# Swapping side chains on a minibinder for HPr

The binder covers a mostly helical face of HPr, the phosphocarrier protein of Bacillota, where a hydrophobic patch lies among arginines and other polar residues. Helices 1 and 3 of the 92-residue minibinder make the contacts.

Target: MQKLTYKVKKMVGIHARPASALAQFARMYQSDIKLYCQNRCANAKRMVEIMELSIHKDEEILFEICGEDECRVVKALQQYCHSYL

Starting binder: SSSEKALFRILLEMEDALFERRDPERMKKLMMELAKLIKKVPKISKRILEILINFLEFLRDLFPEEGEFSEEMRELIEEVIRELRERLEQEQ

Computed backbone of the complex, before any changes:
């Protein structure tokens, strides 16, 4: 299992486009990816669950990655966060 | 809020119909079910209203006028968005 924390620079909130983009990115990988914010959990491959988290700017999020490609996923996800979150 | 959970379940199924396997007939049925359920739920929280509106606007924008959706489907989506926005204003 790999873990990644990140402080969000942009408002993801209930906006469908950022949630869809993150979910589609996550769906490219075999690993299970869980996204936490304030003790609430979402499957990062499901845009509706991400929207339900209502993540705001400056909130800390946690990804938990578990699977065959988890090391590759954590590296790709670090870059995704820097570029888009 | 078992009713709000039912609304979310429909959204999750619509997401599946959109991304797992694109299925316009299933999407039409799910949209009709969503519209029907929204009318039966007397109070929907502001947070859920916003999620519903944002999802439906996203769905509408994915399909241009000449795309996969019929004009009837697009009109239904627009009508539901207007109803939800009216409810949202009442919550404020």
């Amino acid at each position: 299992m790999q873990k990644l924390t990140y402080k969000v620079k942009k408002m993801v909130g209930i906006h469908a486009r950022p949630a869809s983009a993150l979910a589609q990115f996550a769906r490219m990988y075999q690993s299970d990816i869980k996204l936490y914010c304030q003790n609430r959990c979402a499957n990062a491959k499901r845009m509706v669950e991400i929207m339900e988290l209502s993540i705001h700017k400056d909130e800390e999020i946690l990804f938990e990655i578990c699977g065959e490609d988890e090391c590759r996923v954590v590296k790709a996800l670090q870059q995704y966060c820097h570029s888009y979150l | 809020s078992s009713s709000e959970k039912a609304l979310f379940r429909i959204l999750l199924e619509m997401e599946d119909a959109l991304f797992e396997r694109r299925d316009p007939e299933r999407m039409k049925k799910l949209m009709m079910e969503l519209a029907k359920l929204i009318k039966k739920v007397p109070k929907i929280s502001k947070r859920i209203l916003e999620i519903l509106i944002n999802f439906l606007e996203f769905l509408r924008d994915l399909f241009p006028e000449e795309g996969e959706f019929s004009e009837e489907m697009r009109e239904l989506i627009e009508e539901v968005i207007r109803e939800l926005r009216e409810r949202l204003e009442q919550e404020q």

The structures here are models, so read every effect on binding as a prediction, not a measurement. Each mutant makes one swap in the current lead, initially the starting binder.

## L11M

The binder's L11, in helix 1, rests against the target's V48. What happens with the more flexible methionine?

The mutant scores level with the current lead, so leucine stays. M11 also touches V48, suggesting that either greasy side chain fills the space.

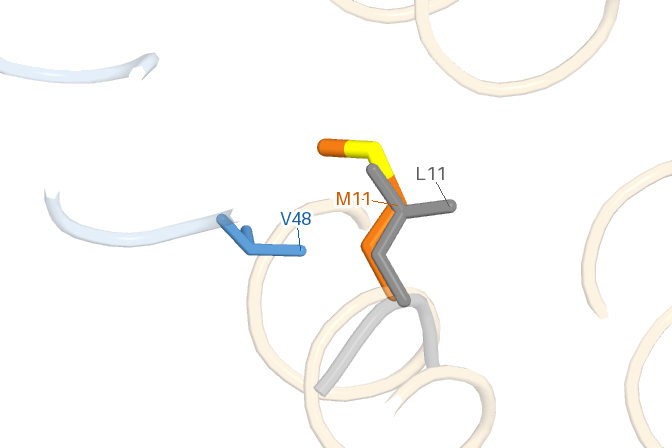
L11M beside V48, with the old side chain gray, the new one orange and target residues blue. Each close-up shows one of several predicted models, with close polar atoms joined by dashes; the discussion ignores those that don't recur across predictions.

## F58Q

In helix 3, the binder's F58 lies across the target's A16, R17, S20 and M47. How does a polar glutamine fare here?

Computed binding goes down sharply, and the model cannot place the binder reliably. The ring probably supplies a broad nonpolar surface that glutamine lacks.

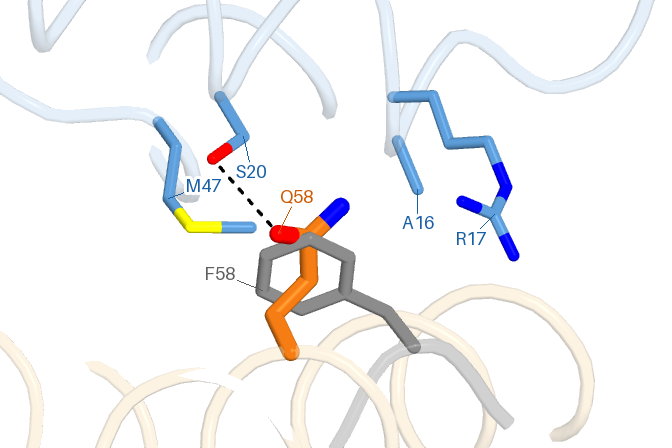
F58Q with target residues A16, R17, S20 and M47.

## E15K

The binder's E15, in helix 1, forms salt bridges with the target's R27 and R46, nestles against R46, M47 and V48, and hydrogen-bonds to the backbone of the last two. What does reversing its charge do?

The mutant scores far below the current lead, with no trustworthy binding arrangement. Lysine would bring positive charge to two arginines and cannot accept the backbone's hydrogen bonds, which likely explains the drop.

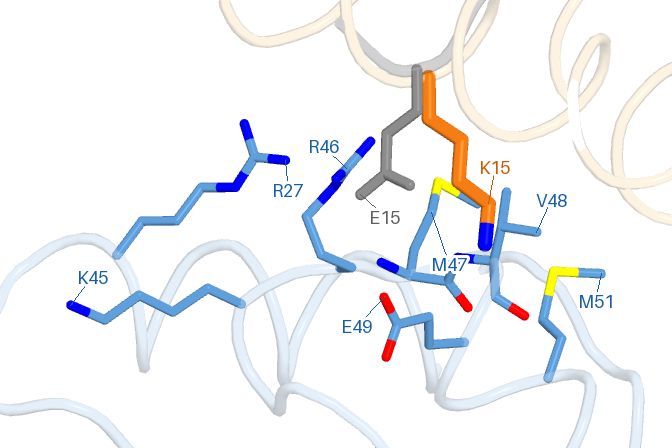
E15K, overlaid on the earlier design's pose, near target residues R27, R46, M47 and V48.

## F8I

The binder's F8, in helix 1, touches the target's V48 and E52. What follows when a smaller, branched isoleucine replaces the ring?

This mutant outperforms in silico and becomes the current lead. I8 touches only E52, which the binder's I51 now reaches too. Less bulk may let helix 3 settle closer, though the contacts leave the cause uncertain.

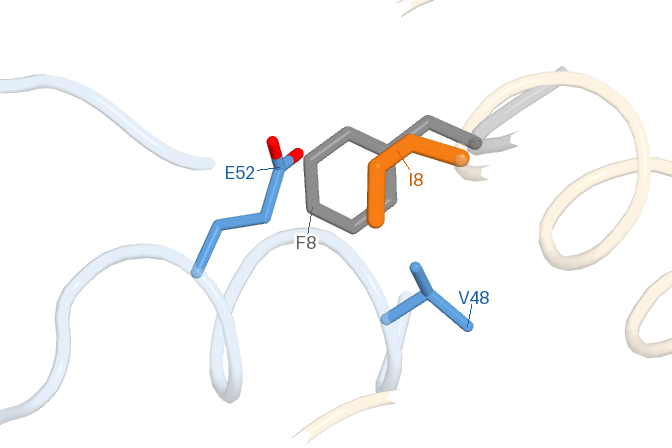
F8I with target residues V48 and E52.

## E15Y

The binder's E15 still links the target's R27 and R46 with the backbone of M47 and V48. How does tyrosine, an uncharged ring with a hydroxyl, compare?

Computed binding falls steeply, leaving the binder's placement uncertain. Tyrosine cannot form the salt bridges, and its bulk probably suits this polar niche poorly.

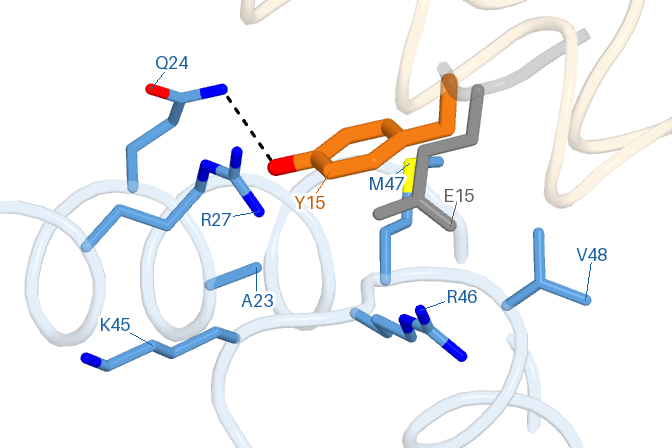
E15Y near target residues R27, R46, M47 and V48.

## N54L

In the current lead, N54 in helix 3 leans on the target's I14. What is the effect of a nonpolar leucine?

The mutant scores below the current lead. L54 touches the target's H15 instead, and the binder's F19 gains the target's Q24. However, the binder's E50 and I51 lose the target's I14, and I8 loses E52. Leucine's inability to hydrogen-bond may make it a poor neighbor for this loop.

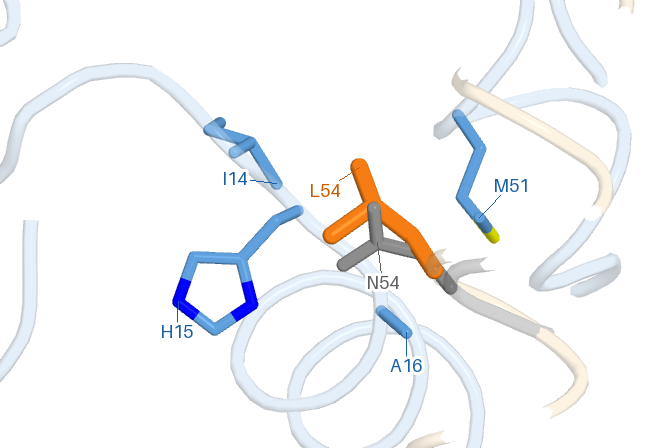
N54L with target residues I14, H15, A16 and M51.

## N54D

Aspartate keeps the shape of the binder's N54, which touches the target's I14, but adds a negative charge. Which way does the prediction move?

Computed binding goes up, and this mutant, carrying F8I and N54D, takes over as the current lead. D54 hydrogen-bonds to the target's H15 and the backbone of A16, and sits against both residues and M51. The binder's F19 trades the target's M47 for Q24, while E50 and I51 again lose I14.

Since leucine also gave up those I14 contacts, the new hydrogen bonds probably make the difference. Exposed backbone NH groups near the start of a helix are classic partners for a carboxylate.

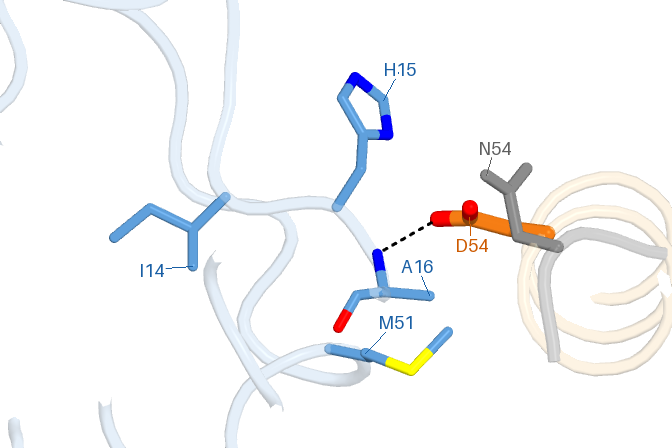
N54D with target residues I14, H15, A16 and M51.

## D61E

The binder's D61, in helix 3, forms a salt bridge with the target's R17. What does one extra carbon do?

Computed binding holds steady, and aspartate stays. E61 makes the same bridge, presumably because the flexible arginine accommodates either length.

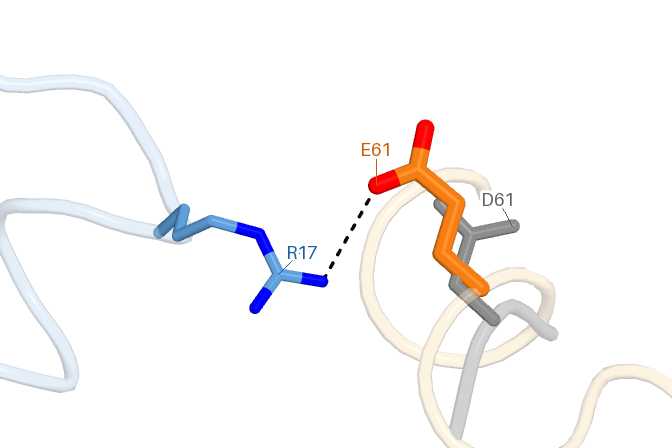
D61E with target residue R17.

## R47Y

The binder's R47, in helix 3, hydrogen-bonds to the backbone of the target's E52. How does tyrosine perform in its place?

The mutant scores about even with the current lead and is set aside. Y47 keeps the hydrogen bond and also rests against E52, so positive charge seems unnecessary here.

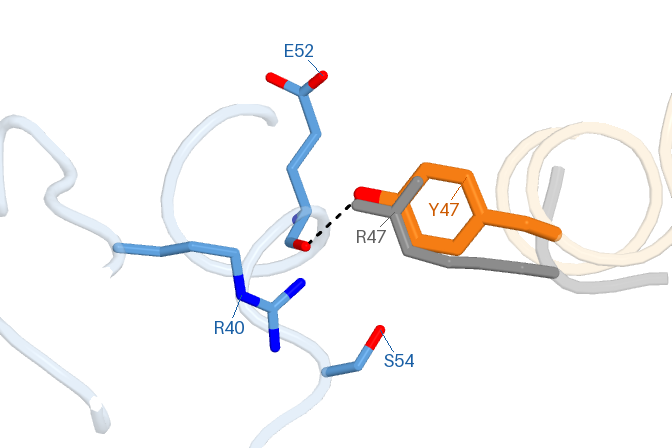
R47Y with target residues R40, E52 and S54.

## E15N

Asparagine is shorter than the binder's E15 and neutral, though still polar. What happens where glutamate meets the target's R27, R46, M47 and V48?

The mutant underperforms by a wide margin in silico. N15 merely touches V48, without the salt bridges or backbone hydrogen bonds. The binder's L12 also loses its backbone hydrogen bond to the target's R46, although F19 regains the target's M47. Polarity alone appears to be no substitute for glutamate's charge and reach.

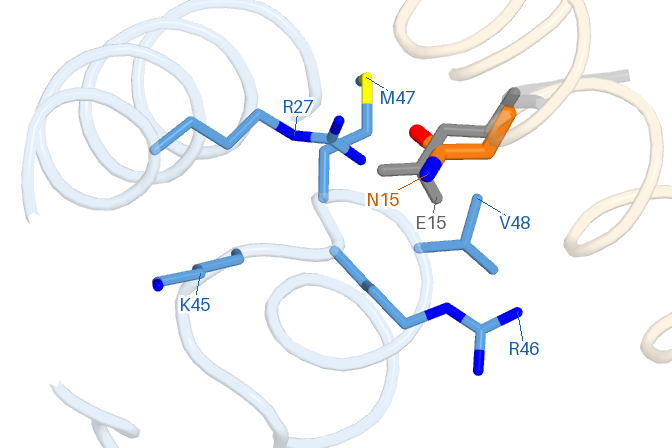
E15N with target residues R27, R46, M47 and V48.

## L11A

Alanine trims the binder's L11, which touches the target's V48, to a methyl group. Does size matter here?

Computed binding goes down. A11 still meets V48, while the target's M51 exchanges the binder's F55 for I51, and F19 picks up the target's M47. Given methionine's tie, the likely problem is too little hydrophobic bulk.

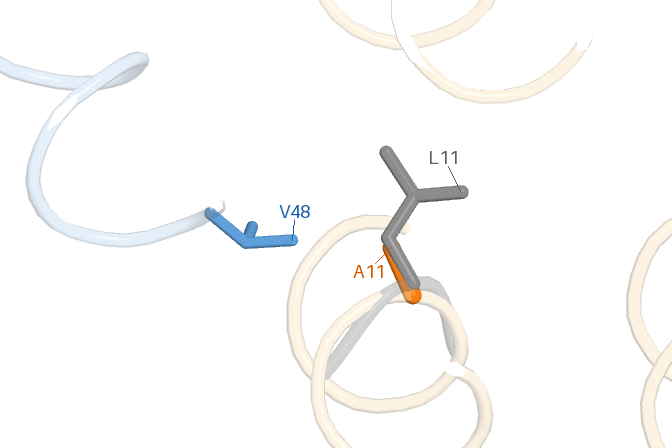
L11A with target residue V48.

## R47K

Lysine keeps the charge of the binder's R47, which bonds to the backbone of the target's E52. What changes?

The mutant ties in silico, so the current lead stands. K47 retains the bond, and the binder's I51 gains the target's M51. Lysine lies near the target's like-charged R40, apparently at little net cost.

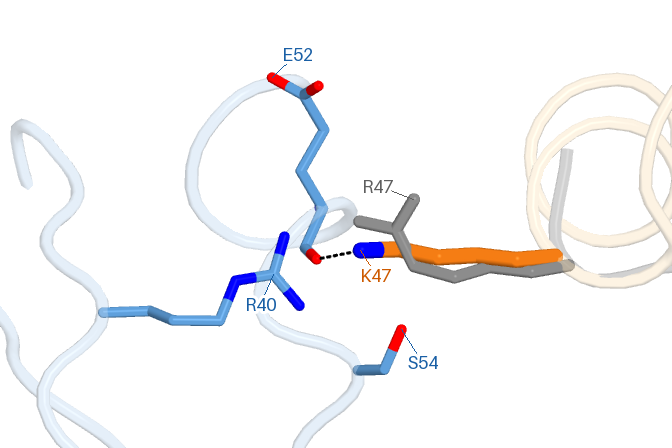
R47K with target residues R40, E52 and S54.

## F55W

The binder's F55, in helix 3, covers the target's M47, V48 and M51. What does a larger ring do on this hydrophobic patch?

The mutant scores below the current lead. W55 keeps M47 and V48 but loses M51. The binder's F19 shifts from the target's Q24 to M47, and D61 loses its bridge to R17. Tryptophan may be too large, nudging neighboring contacts out of position.

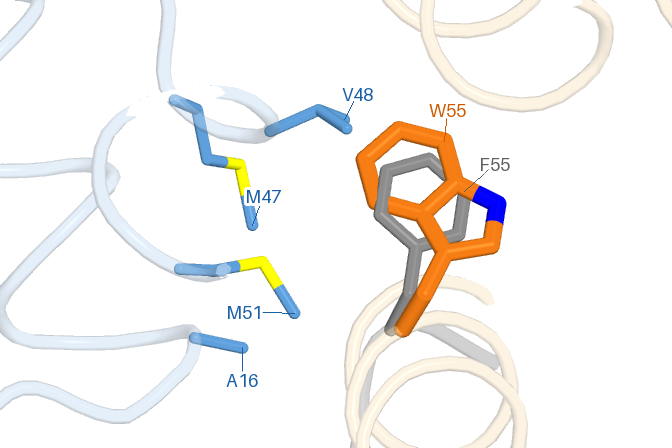
F55W with target residues A16, M47, V48 and M51.

## F58G

Glycine removes the side chain with which the binder's F58 spans the target's A16, R17, S20 and M47. How does the interface respond?

Computed binding drops heavily. G58 only grazes A16, though the binder's F19 gains the target's M47. As with glutamine, the missing ring is the likely cause, and glycine may also loosen the helix.

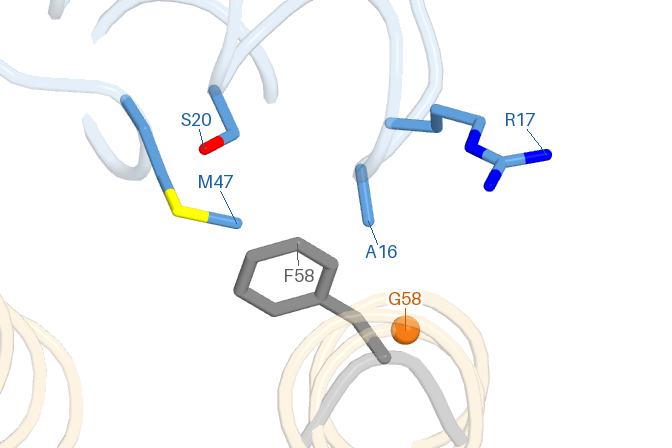
F58G with target residues A16, R17, S20 and M47.

## F58W

Tryptophan enlarges the ring that the binder's F58 lays over the target's A16, R17, S20 and M47. What is the result?

The mutant scores on a par with the current lead, and phenylalanine stays. W58 keeps the same partners, while F19 gains the target's M47 and D61 loses its bridge to R17. This site seems to accept either aromatic ring.

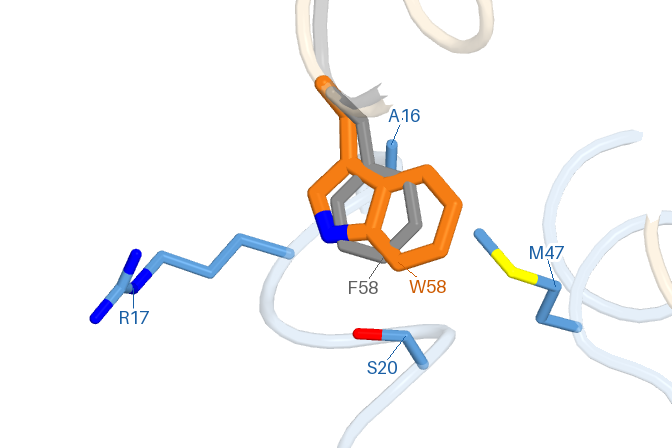
F58W with target residues A16, R17, S20 and M47.

## R47H

Histidine offers a compact ring in place of the binder's R47, which bonds to the backbone of the target's E52. How does it compare?

Computed binding is essentially unchanged, and arginine stays. H47 keeps that bond, touches E52 and hydrogen-bonds to the target's S54. The extra contacts evidently add little.

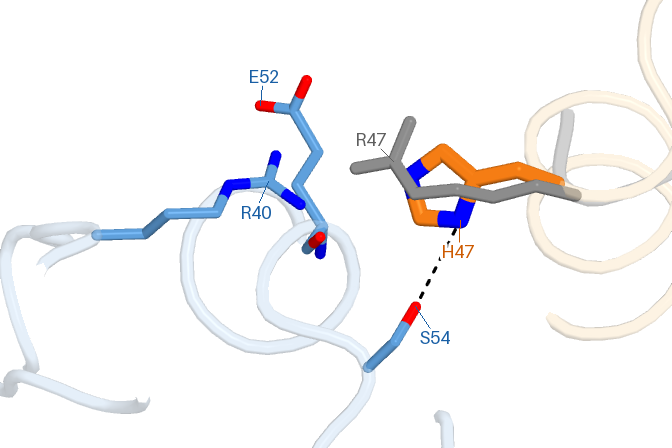
R47H with target residues R40, E52 and S54.

## What HPr wants from a binder

The best design combines F8I and N54D. It scores above the starting binder, and its interface is modeled with confidence.

Final binder: SSSEKALIRILLEMEDALFERRDPERMKKLMMELAKLIKKVPKISKRILEILIDFLEFLRDLFPEEGEFSEEMRELIEEVIRELRERLEQEQ

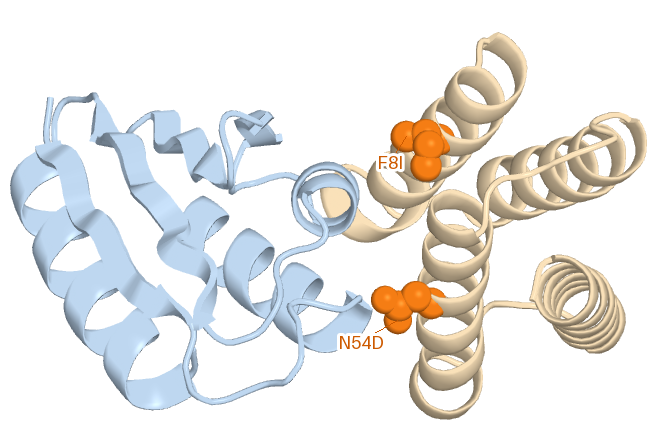
The final complex, with HPr pale blue, the binder pale orange and the side chains changed from the start as orange spheres.

The predictions favor two acidic anchors on the binder: glutamate at 15, meeting the target's R27, R46 and nearby backbone, and aspartate at 54, meeting the target's H15 and A16. Hydrophobic side chains carry much of the rest. The models prefer phenylalanine or tryptophan at binder position 58, phenylalanine at 55, leucine or methionine at 11, and isoleucine over phenylalanine at 8.

Binder position 47 tolerates every replacement tried, each keeping the bond to the backbone of the target's E52, and 61 takes either acid. The largest predicted losses come from replacing the glutamate at 15 or giving up the ring at 58. The predictions also argue against alanine at 11, leucine at 54 and tryptophan at 55.